Designing a minibinder against a uroporphyrinogen decarboxylase domain protein

How does a small protein grip a surface that mixes oily side chains, charged groups and exposed backbone? Burying hydrocarbon is generally favorable, but each polar group pulled out of water needs a new partner. That is the problem posed by this site on a uroporphyrinogen decarboxylase (URO-D) domain-containing protein from Chloroflexota.

The target sequence is: MISPTIFENFVAPYDADLIAAAHEAGQRIVYHTCGGMMPILETIAAMQPDAMETFTPKAMGGDVRLAEAKRRIGDKVCMIGSFDQFHNFMNCSEADTRAAVRRAFADAGEGGGFILSPSDHFFDADPTLIAAFADEARACVYN

The 72-residue minibinder starts as: RRFIYSFNPFYVIDEDGKIWIKIGGKDPPLGLPVPLNVPIERAEELFEEFLKLREEYIETGDLEPVKEFFRQ

Structure prediction before any mutation:
């Protein structure tokens, strides 16, 4: 990831133009970045994408503190990702997977605008744990 | 608002219940919305086309090809 200052001055203006072009055509845009996300949250939100991804957690090598990210930009953009599939789709109990879903809901679910998703591609997973993930996520309801 | 989730990084459901196939890798940082029933290889082709158009915009300053792409 380039520095926040370089991103703000030399990347964001171009990508903001692309986002605006998509909106003029009635399309929605997800803005993807996967490293050093916390220092540039507001810069990305100011570009007005419809959603941002991937909010990679620290346990997978990212820098994201999900509840903090939600407080800072959650009312401006939809947040997609955050789920640590490496630790919660294999080599753990079903209860562990369900707890991870509930923690994500507690951190970012309030007010909506949050789509729980694996933070990266994965090739190995226990199908029972994937089913538990989906089942638990469907049970998370916000007033 | 309901809590929304995805098993697969290929699609998302927005607040209005519309389904979008997200096609985005690490570079570029933008995703392309497409209907859910589009085959994944077609969605990947559209994303590669978008990447080329983005590069041309950065090089030339001409955004019109990107606008045409989004109108399709």
């Amino acid at each position: 990831m380039i520095s926040p200052t370089i991103f703000e001055n030399f990347v964001a203006p171009y990508d903001a133009d692309l986002i605006a072009a998509a909106h003029e055509a009635g399309q929605r845009i997800v803005y993807h970045t996967c490293g050093g996300m916390m220092p540039i949250l507001e810069t990305i939100a100011a570009m007005q994408p419809d959603a941002m991804e991937t909010f990679t957690p620290k346990a997978m090598g990212g820098d994201v503190r999900l509840a903090e990210a939600k407080r800072r930009i959650g009312d401006k953009v939809c947040m997609i990702g955050s789920f640590d599939q490496f630790h919660n789709f294999m080599n753990c109990s079903e209860a562990d997977t369900r707890a991870a879903v509930r923690r994500a809901f507690a951190d970012a679910g309030e007010g909506g605008g949050f789509i729980l998703s694996p933070s990266d591609h994965f090739f190995d997973a226990d199908p029972t744990l994937i089913a538990a993930f989906a089942d638990e996520a469907r049970a998370c309801v916000y007033n | 608002r309901r809590f929304i989730y995805s098993f697969n990084p290929f699609y998302v459901i927005d607040e209005d219940g519309k389904i979008w196939i997200k096609i985005g890798g690490k570079d570029p940082p933008l995703g392309l919305p497409v209907p859910l029933n589009v085959p994944i290889e077609r969605a990947e082709e559209l994303f590669e086309e978008f990447l080329k158009l983005r590069e041309e915009y950065i090089e030339t300053g001409d955004l019109e090809p990107v606008k045409e792409f989004f109108r399709q």

All structures and binding outcomes here are computed, not measured in a lab. Each variant is compared with the baseline, the best design so far, and its swaps carry forward only if predicted binding improves.

Suppose we introduce Y5F/P29T/P33V/K67R: what happens to binding? Predicted binding increases, and this variant becomes the baseline. Without a hydroxyl, binder Phe5 loses the hydrogen bond to target Arg138 but stays against Phe133, Ala134 and Ala137. Binder Thr29 keeps a backbone bond to target His32, Arg67 keeps the salt bridge to target Glu24, and Val33 only grazes target Arg28. Contacts are mostly lost, so they do not explain the gain, and no single swap can be credited.

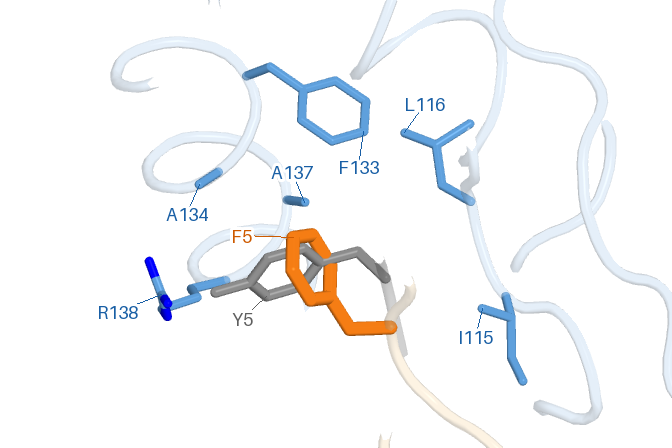
Y5F, with the old side chain gray, the new one orange, and target residues including Phe133, Ala134, Ala137 and Arg138 blue. Dashes in these pictures mark polar contacts in a single prediction; the text follows the consensus of the predictions, so the two can differ.

Does R2H leave the binder holding the target better or worse than the baseline? Neither; predicted binding looks about equal. Binder Arg2 skims target Gly113 and Tyr142, and histidine just reaches target Val141. Neither side chain seems to contribute much from this loop position.

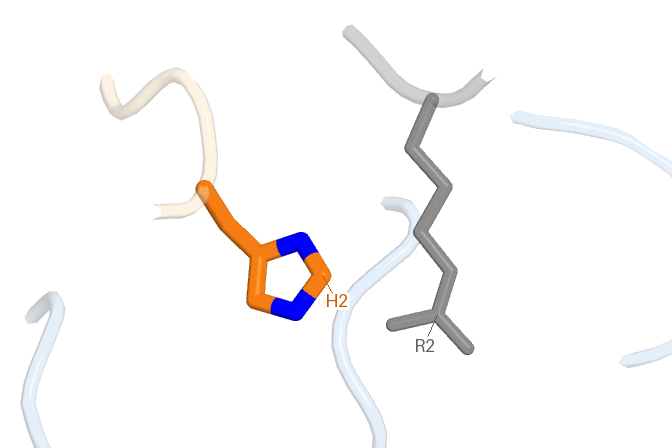
R2H, with the old binder laid onto the new pose and no target residue close enough to draw.

Can you tell whether binding gets worse or better with I4W/F10Y/R67N/F70L? Worse, the prediction says. In the baseline, binder Ile4 brushes target Ile115, Phe10 meets target His121, Arg67 pairs with target Glu24, and Phe70 covers target Ala21 and Ala22. The variant cannot be placed reliably, so its contacts are unknown. Losing the charge at 67 or the broad ring at 70 could hurt, as could the bulky tryptophan.

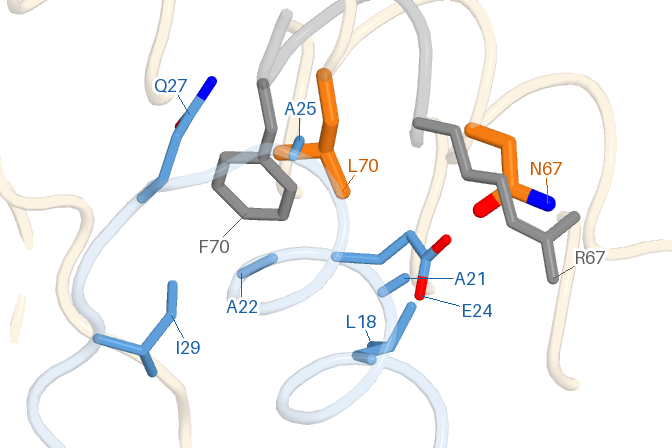
F70L and R67N, with target residues including Ala21, Ala22, Glu24 and Gln27.

If the binder carried F5V/D27G/L30V/R54L, would binding get stronger? No, it is expected to weaken instead. Binder Phe5 and Leu30 occupy hydrophobic patches, the latter against target Leu18, Ile19, Ile29 and Tyr31, and valine may be too short for either. The other swaps remove binder Asp27, which hydrogen-bonds to target Thr33, and Arg54, which pairs with target Asp15. With no dependable structure, all four remain suspects.

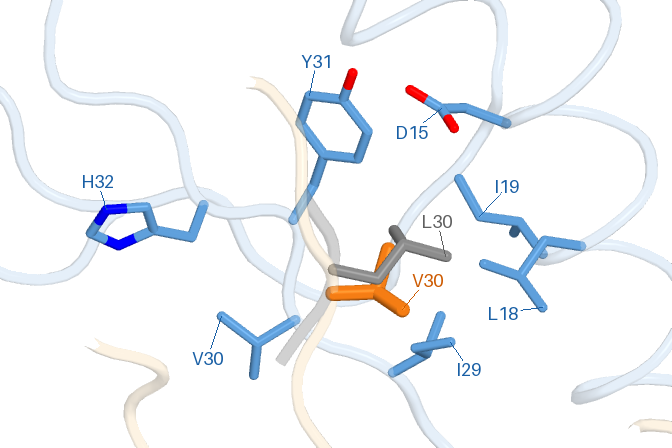
L30V, with target residues including Leu18, Ile19, Ile29 and Tyr31.

What happens when the binder carries K22R/R54E? Modelled binding deteriorates. Binder Lys22 and Arg54 form salt bridges with target Glu53 and Asp15, respectively. Arginine preserves the first charge in a bulkier form, while glutamate would set acid against acid. Repulsion is a plausible cause, but the swaps come together and the variant's placement is uncertain.

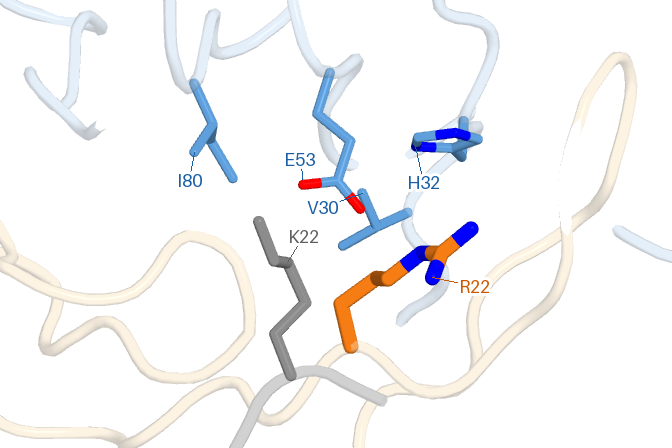
K22R, with target Val30, His32, Glu53 and Ile80.

With L30M, does the binder become less sticky toward the target? No, it is predicted to be about equally sticky. Methionine on the binder's third strand meets target Leu18, Ile19, Ile29 and Tyr31, just as leucine does, suggesting that this patch accepts either hydrophobic shape. Binder Gly25 also gains a backbone hydrogen bond to target His32, with no evident benefit.

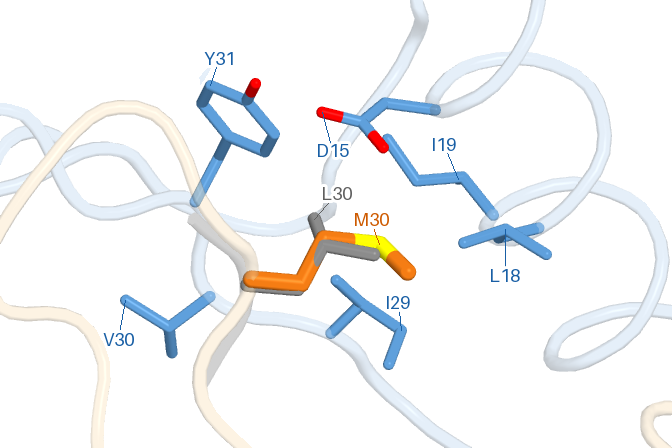
L30M, with target residues including Leu18, Ile19, Ile29 and Tyr31.

Say we make the swap L32V: what does binding do? Predicted binding stays put. Binder residue 32 shares a strand with Leu30, yet it only grazes target Ile29 as either leucine or valine. Shortening it probably costs little because there is little contact to lose.

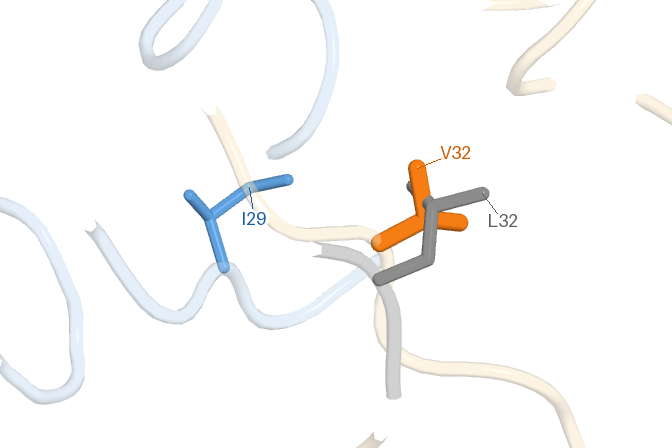
L32V, with target Ile29.

Does V33T/L63F leave binding better or worse than the baseline? Worse, as computed. Binder Val33 lightly touches target Arg28 and Val30, while Leu63, on the binder's second helix, skirts target Asp17, Leu18 and Ala21. One swap adds polarity and the other bulk, but no trustworthy complex emerges, and such faint contacts do not explain the loss.

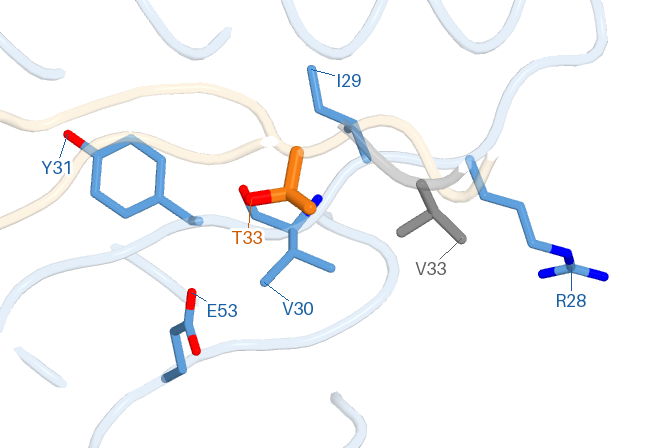
V33T, with the variant laid onto the earlier design's pose and target residues including Arg28, Ile29 and Val30.

Would you expect binding to get worse or better with P28A? Most likely neither, according to the prediction. Binder Pro28 rests against the target's Phe7 and Tyr31, whereas alanine only brushes target His32. Elsewhere, binder Arg1 gains a backbone bond to target Tyr142, and Phe3 reaches target Gly109. The proline's packing may be dispensable, or these gains may offset its loss.

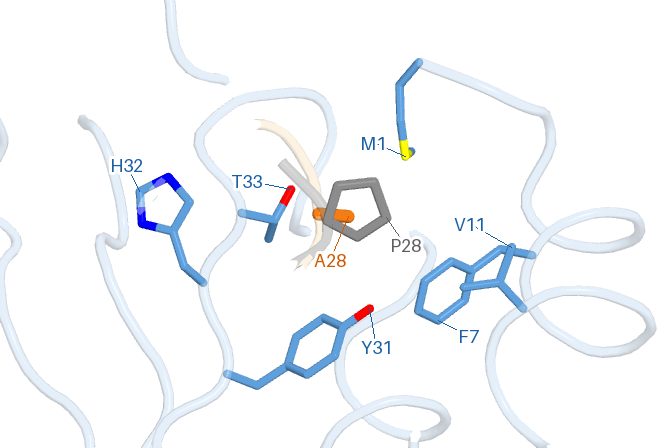
P28A, with target residues including Phe7, Tyr31 and His32.

If the binder carried F3Y/I4Q/F10Y/V66H, would it bind more strongly? No, predicted binding weakens. In the baseline, binder Phe3 lies against target Ile115 with Ile4 loosely alongside, Phe10 meets target His121, and Val66 meets target Leu18. Every swap adds polarity, which may be costly beside oily partners such as Ile115 and Leu18. The variant has no reliable bound structure to check this against.

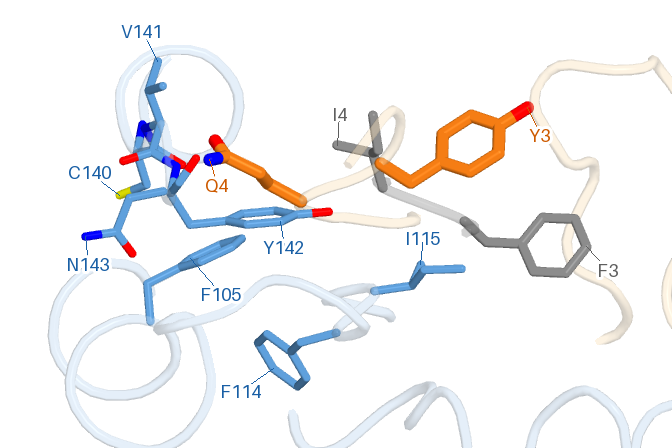
F3Y and I4Q, with the variant laid onto the earlier design's pose and target residues including Phe105, Phe114, Ile115 and Tyr142.

What happens to binding when the binder carries I4N? It is predicted to improve, and Asn4 joins the baseline. Where isoleucine makes only glancing contact, asparagine settles against target Ile115 and forms a backbone-to-backbone hydrogen bond with target Leu116. Binder Phe70 also regains contact with target Ile29. The starting design makes that same backbone bond with isoleucine, so asparagine is not required for it, but may favor a loop shape that restores it.

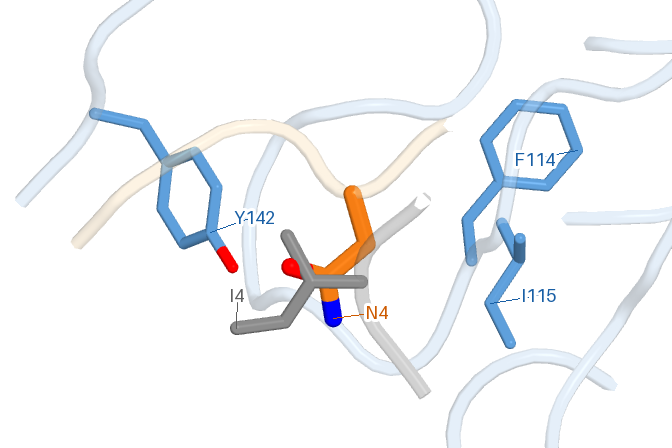
I4N, with target Phe114, Ile115 and Tyr142.

With D14I/F70I, does the binder become less sticky? Yes, far less sticky in the prediction. Asp14, on the binder's first strand, forms a salt bridge with target Arg28 that isoleucine cannot make. Binder Phe70 spreads over target Ala21, Ala22, Gln27 and Ile29, a surface that may suit a flat ring better than a branched chain. The variant's position is unresolved, and either swap could be responsible.

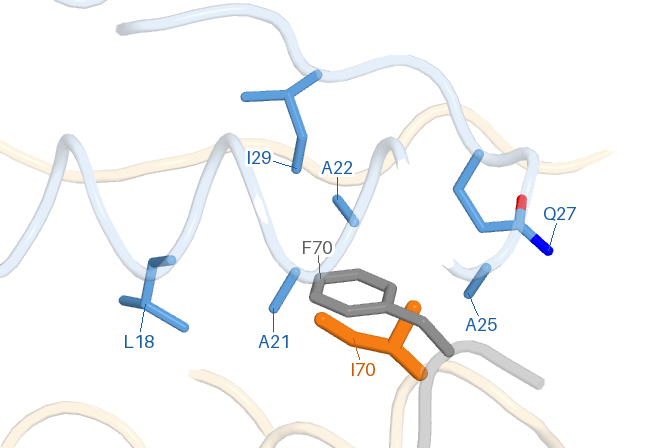
F70I, with target residues including Ala21, Ala22, Gln27 and Ile29.

Suppose we introduce G24S/G25S: how does binding respond? Computed binding increases, and both serines carry forward. Binder Gly24 has no steady partner, but Ser24 hydrogen-bonds to target His32 and Glu53. Binder residue 25 goes from grazing that histidine to a backbone hydrogen bond with it. The new bonds, and perhaps a less floppy loop, seem to outweigh binder Asp27 losing its hold on target Thr33 and Cys34.

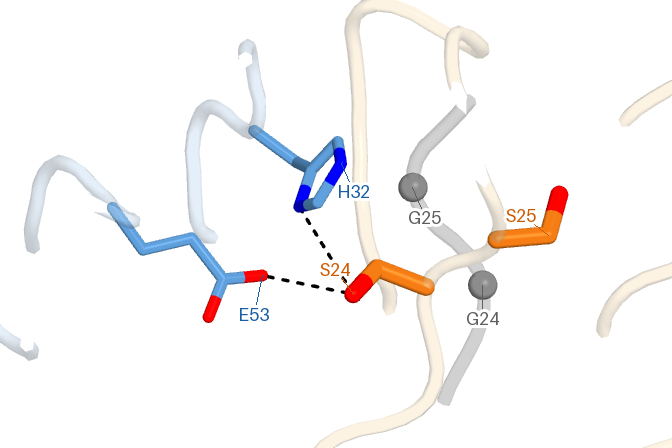
G24S and G25S, with target His32 and Glu53.

Does P28E leave binding better or worse than the baseline? Better, by prediction, so the swap is kept. Binder Pro28 by now only brushes target His32, while Glu28 makes a backbone hydrogen bond to it. Binder Trp20 and Leu63 gain packing against target Arg28 and Asp17, though Ser24 lets go of target His32. Replacing proline frees a backbone NH, but alanine does that too and brings no gain in the earlier variant. The benefit may therefore depend on glutamate itself or on the new serines nearby.

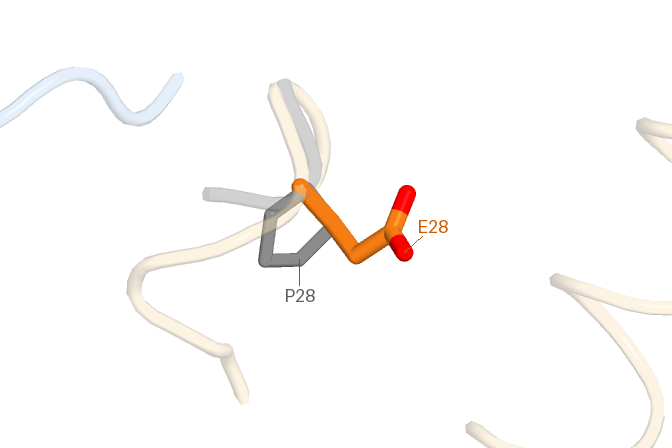
P28E, with no target residue close enough to draw.

Can you tell whether binding gets worse or better with R67E? Far worse, the prediction says. Binder Arg67 pairs with target Glu24, whereas glutamate loses that salt bridge and merely skims target Ala21. Binder Arg1 also loses contact with target Tyr142 and Asn143, and Leu63 with target Asp17. This lone swap pins the loss on position 67, probably because attraction turns into repulsion.

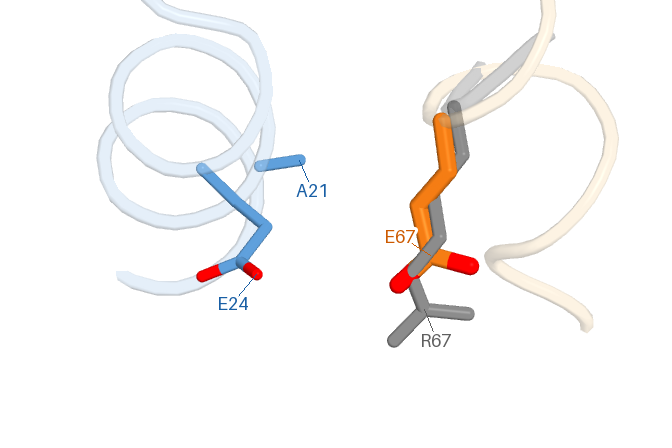
R67E, with target Ala21 and Glu24.

If the binder carried R2M/D14Q/E28D/F50Y, would binding get stronger? No, it is expected to weaken greatly. Binder Arg2 and Phe50 hardly reach the target, but Asp14 pairs with target Arg28 and Glu28 bonds to target His32. No credible complex is available to show what changes. Both variants that remove the charge at 14 fall steeply, which suggests that its salt bridge matters, though neither isolates it.

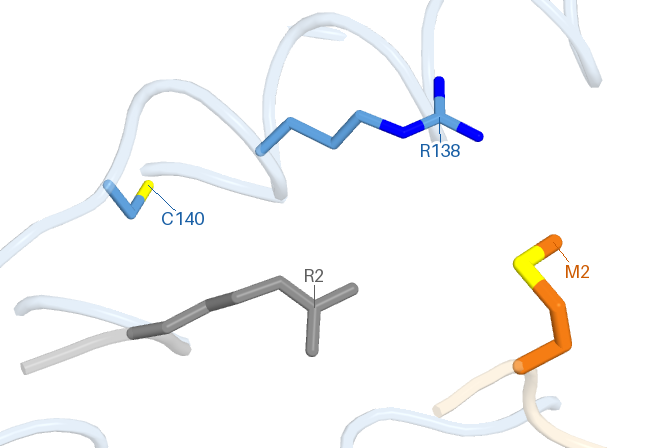
R2M, with the variant laid onto the earlier design's pose and target Arg138 and Cys140.

The best design overall carries I4N/Y5F/G24S/G25S/P28E/P29T/P33V/K67R. It is predicted to bind far better than the start, and its interface is modelled with confidence.

Its sequence is: RRFNFSFNPFYVIDEDGKIWIKISSKDETLGLVVPLNVPIERAEELFEEFLKLREEYIETGDLEPVREFFRQ

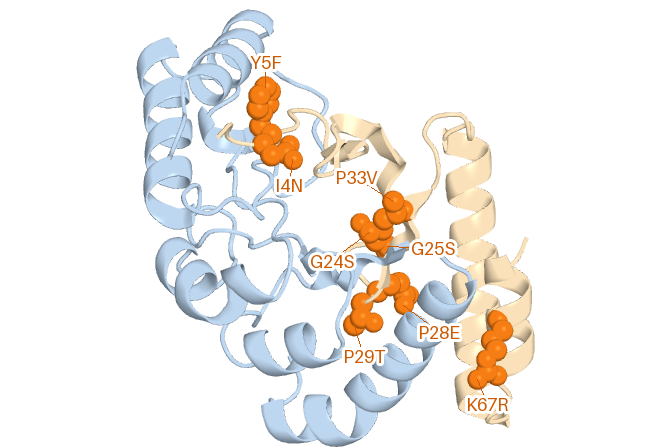
The whole final complex, with the target pale blue, the binder pale orange, and side chains that differ from the start as orange spheres.

So what does this target want? The predictions favor hydrophobic side chains over two regions. Binder Phe3, Phe5 and Phe7 cover the surface around target Phe105, Leu116, Phe133 and Ala137. Binder Leu30, Tyr57, Val66 and Phe70 line the target helix that bears Leu18, Ala21 and Ala22, with methionine serving about as well at 30.

They also favor loops and strands that meet the target's polar groups. Binder Asn4 and Ser6 pair backbone to backbone with target Leu116, as Thr29 and Gly31 do with target His32 and Val30. Asparagine at binder position 4, the serine pair at 24 and 25, and then glutamate at 28 each improve predicted binding.

Finally, they favor complementary charges: positive binder side chains at 22, 54 and 67 facing target Glu53, Asp15 and Glu24, and an acid at 14 facing target Arg28. The clearest thing to avoid is an acid at binder position 67. On the weaker evidence of combined swaps, the predictions also discourage removing the charge at 14 or 54, shrinking Phe70, and making the hydrophobic contacts smaller or more polar.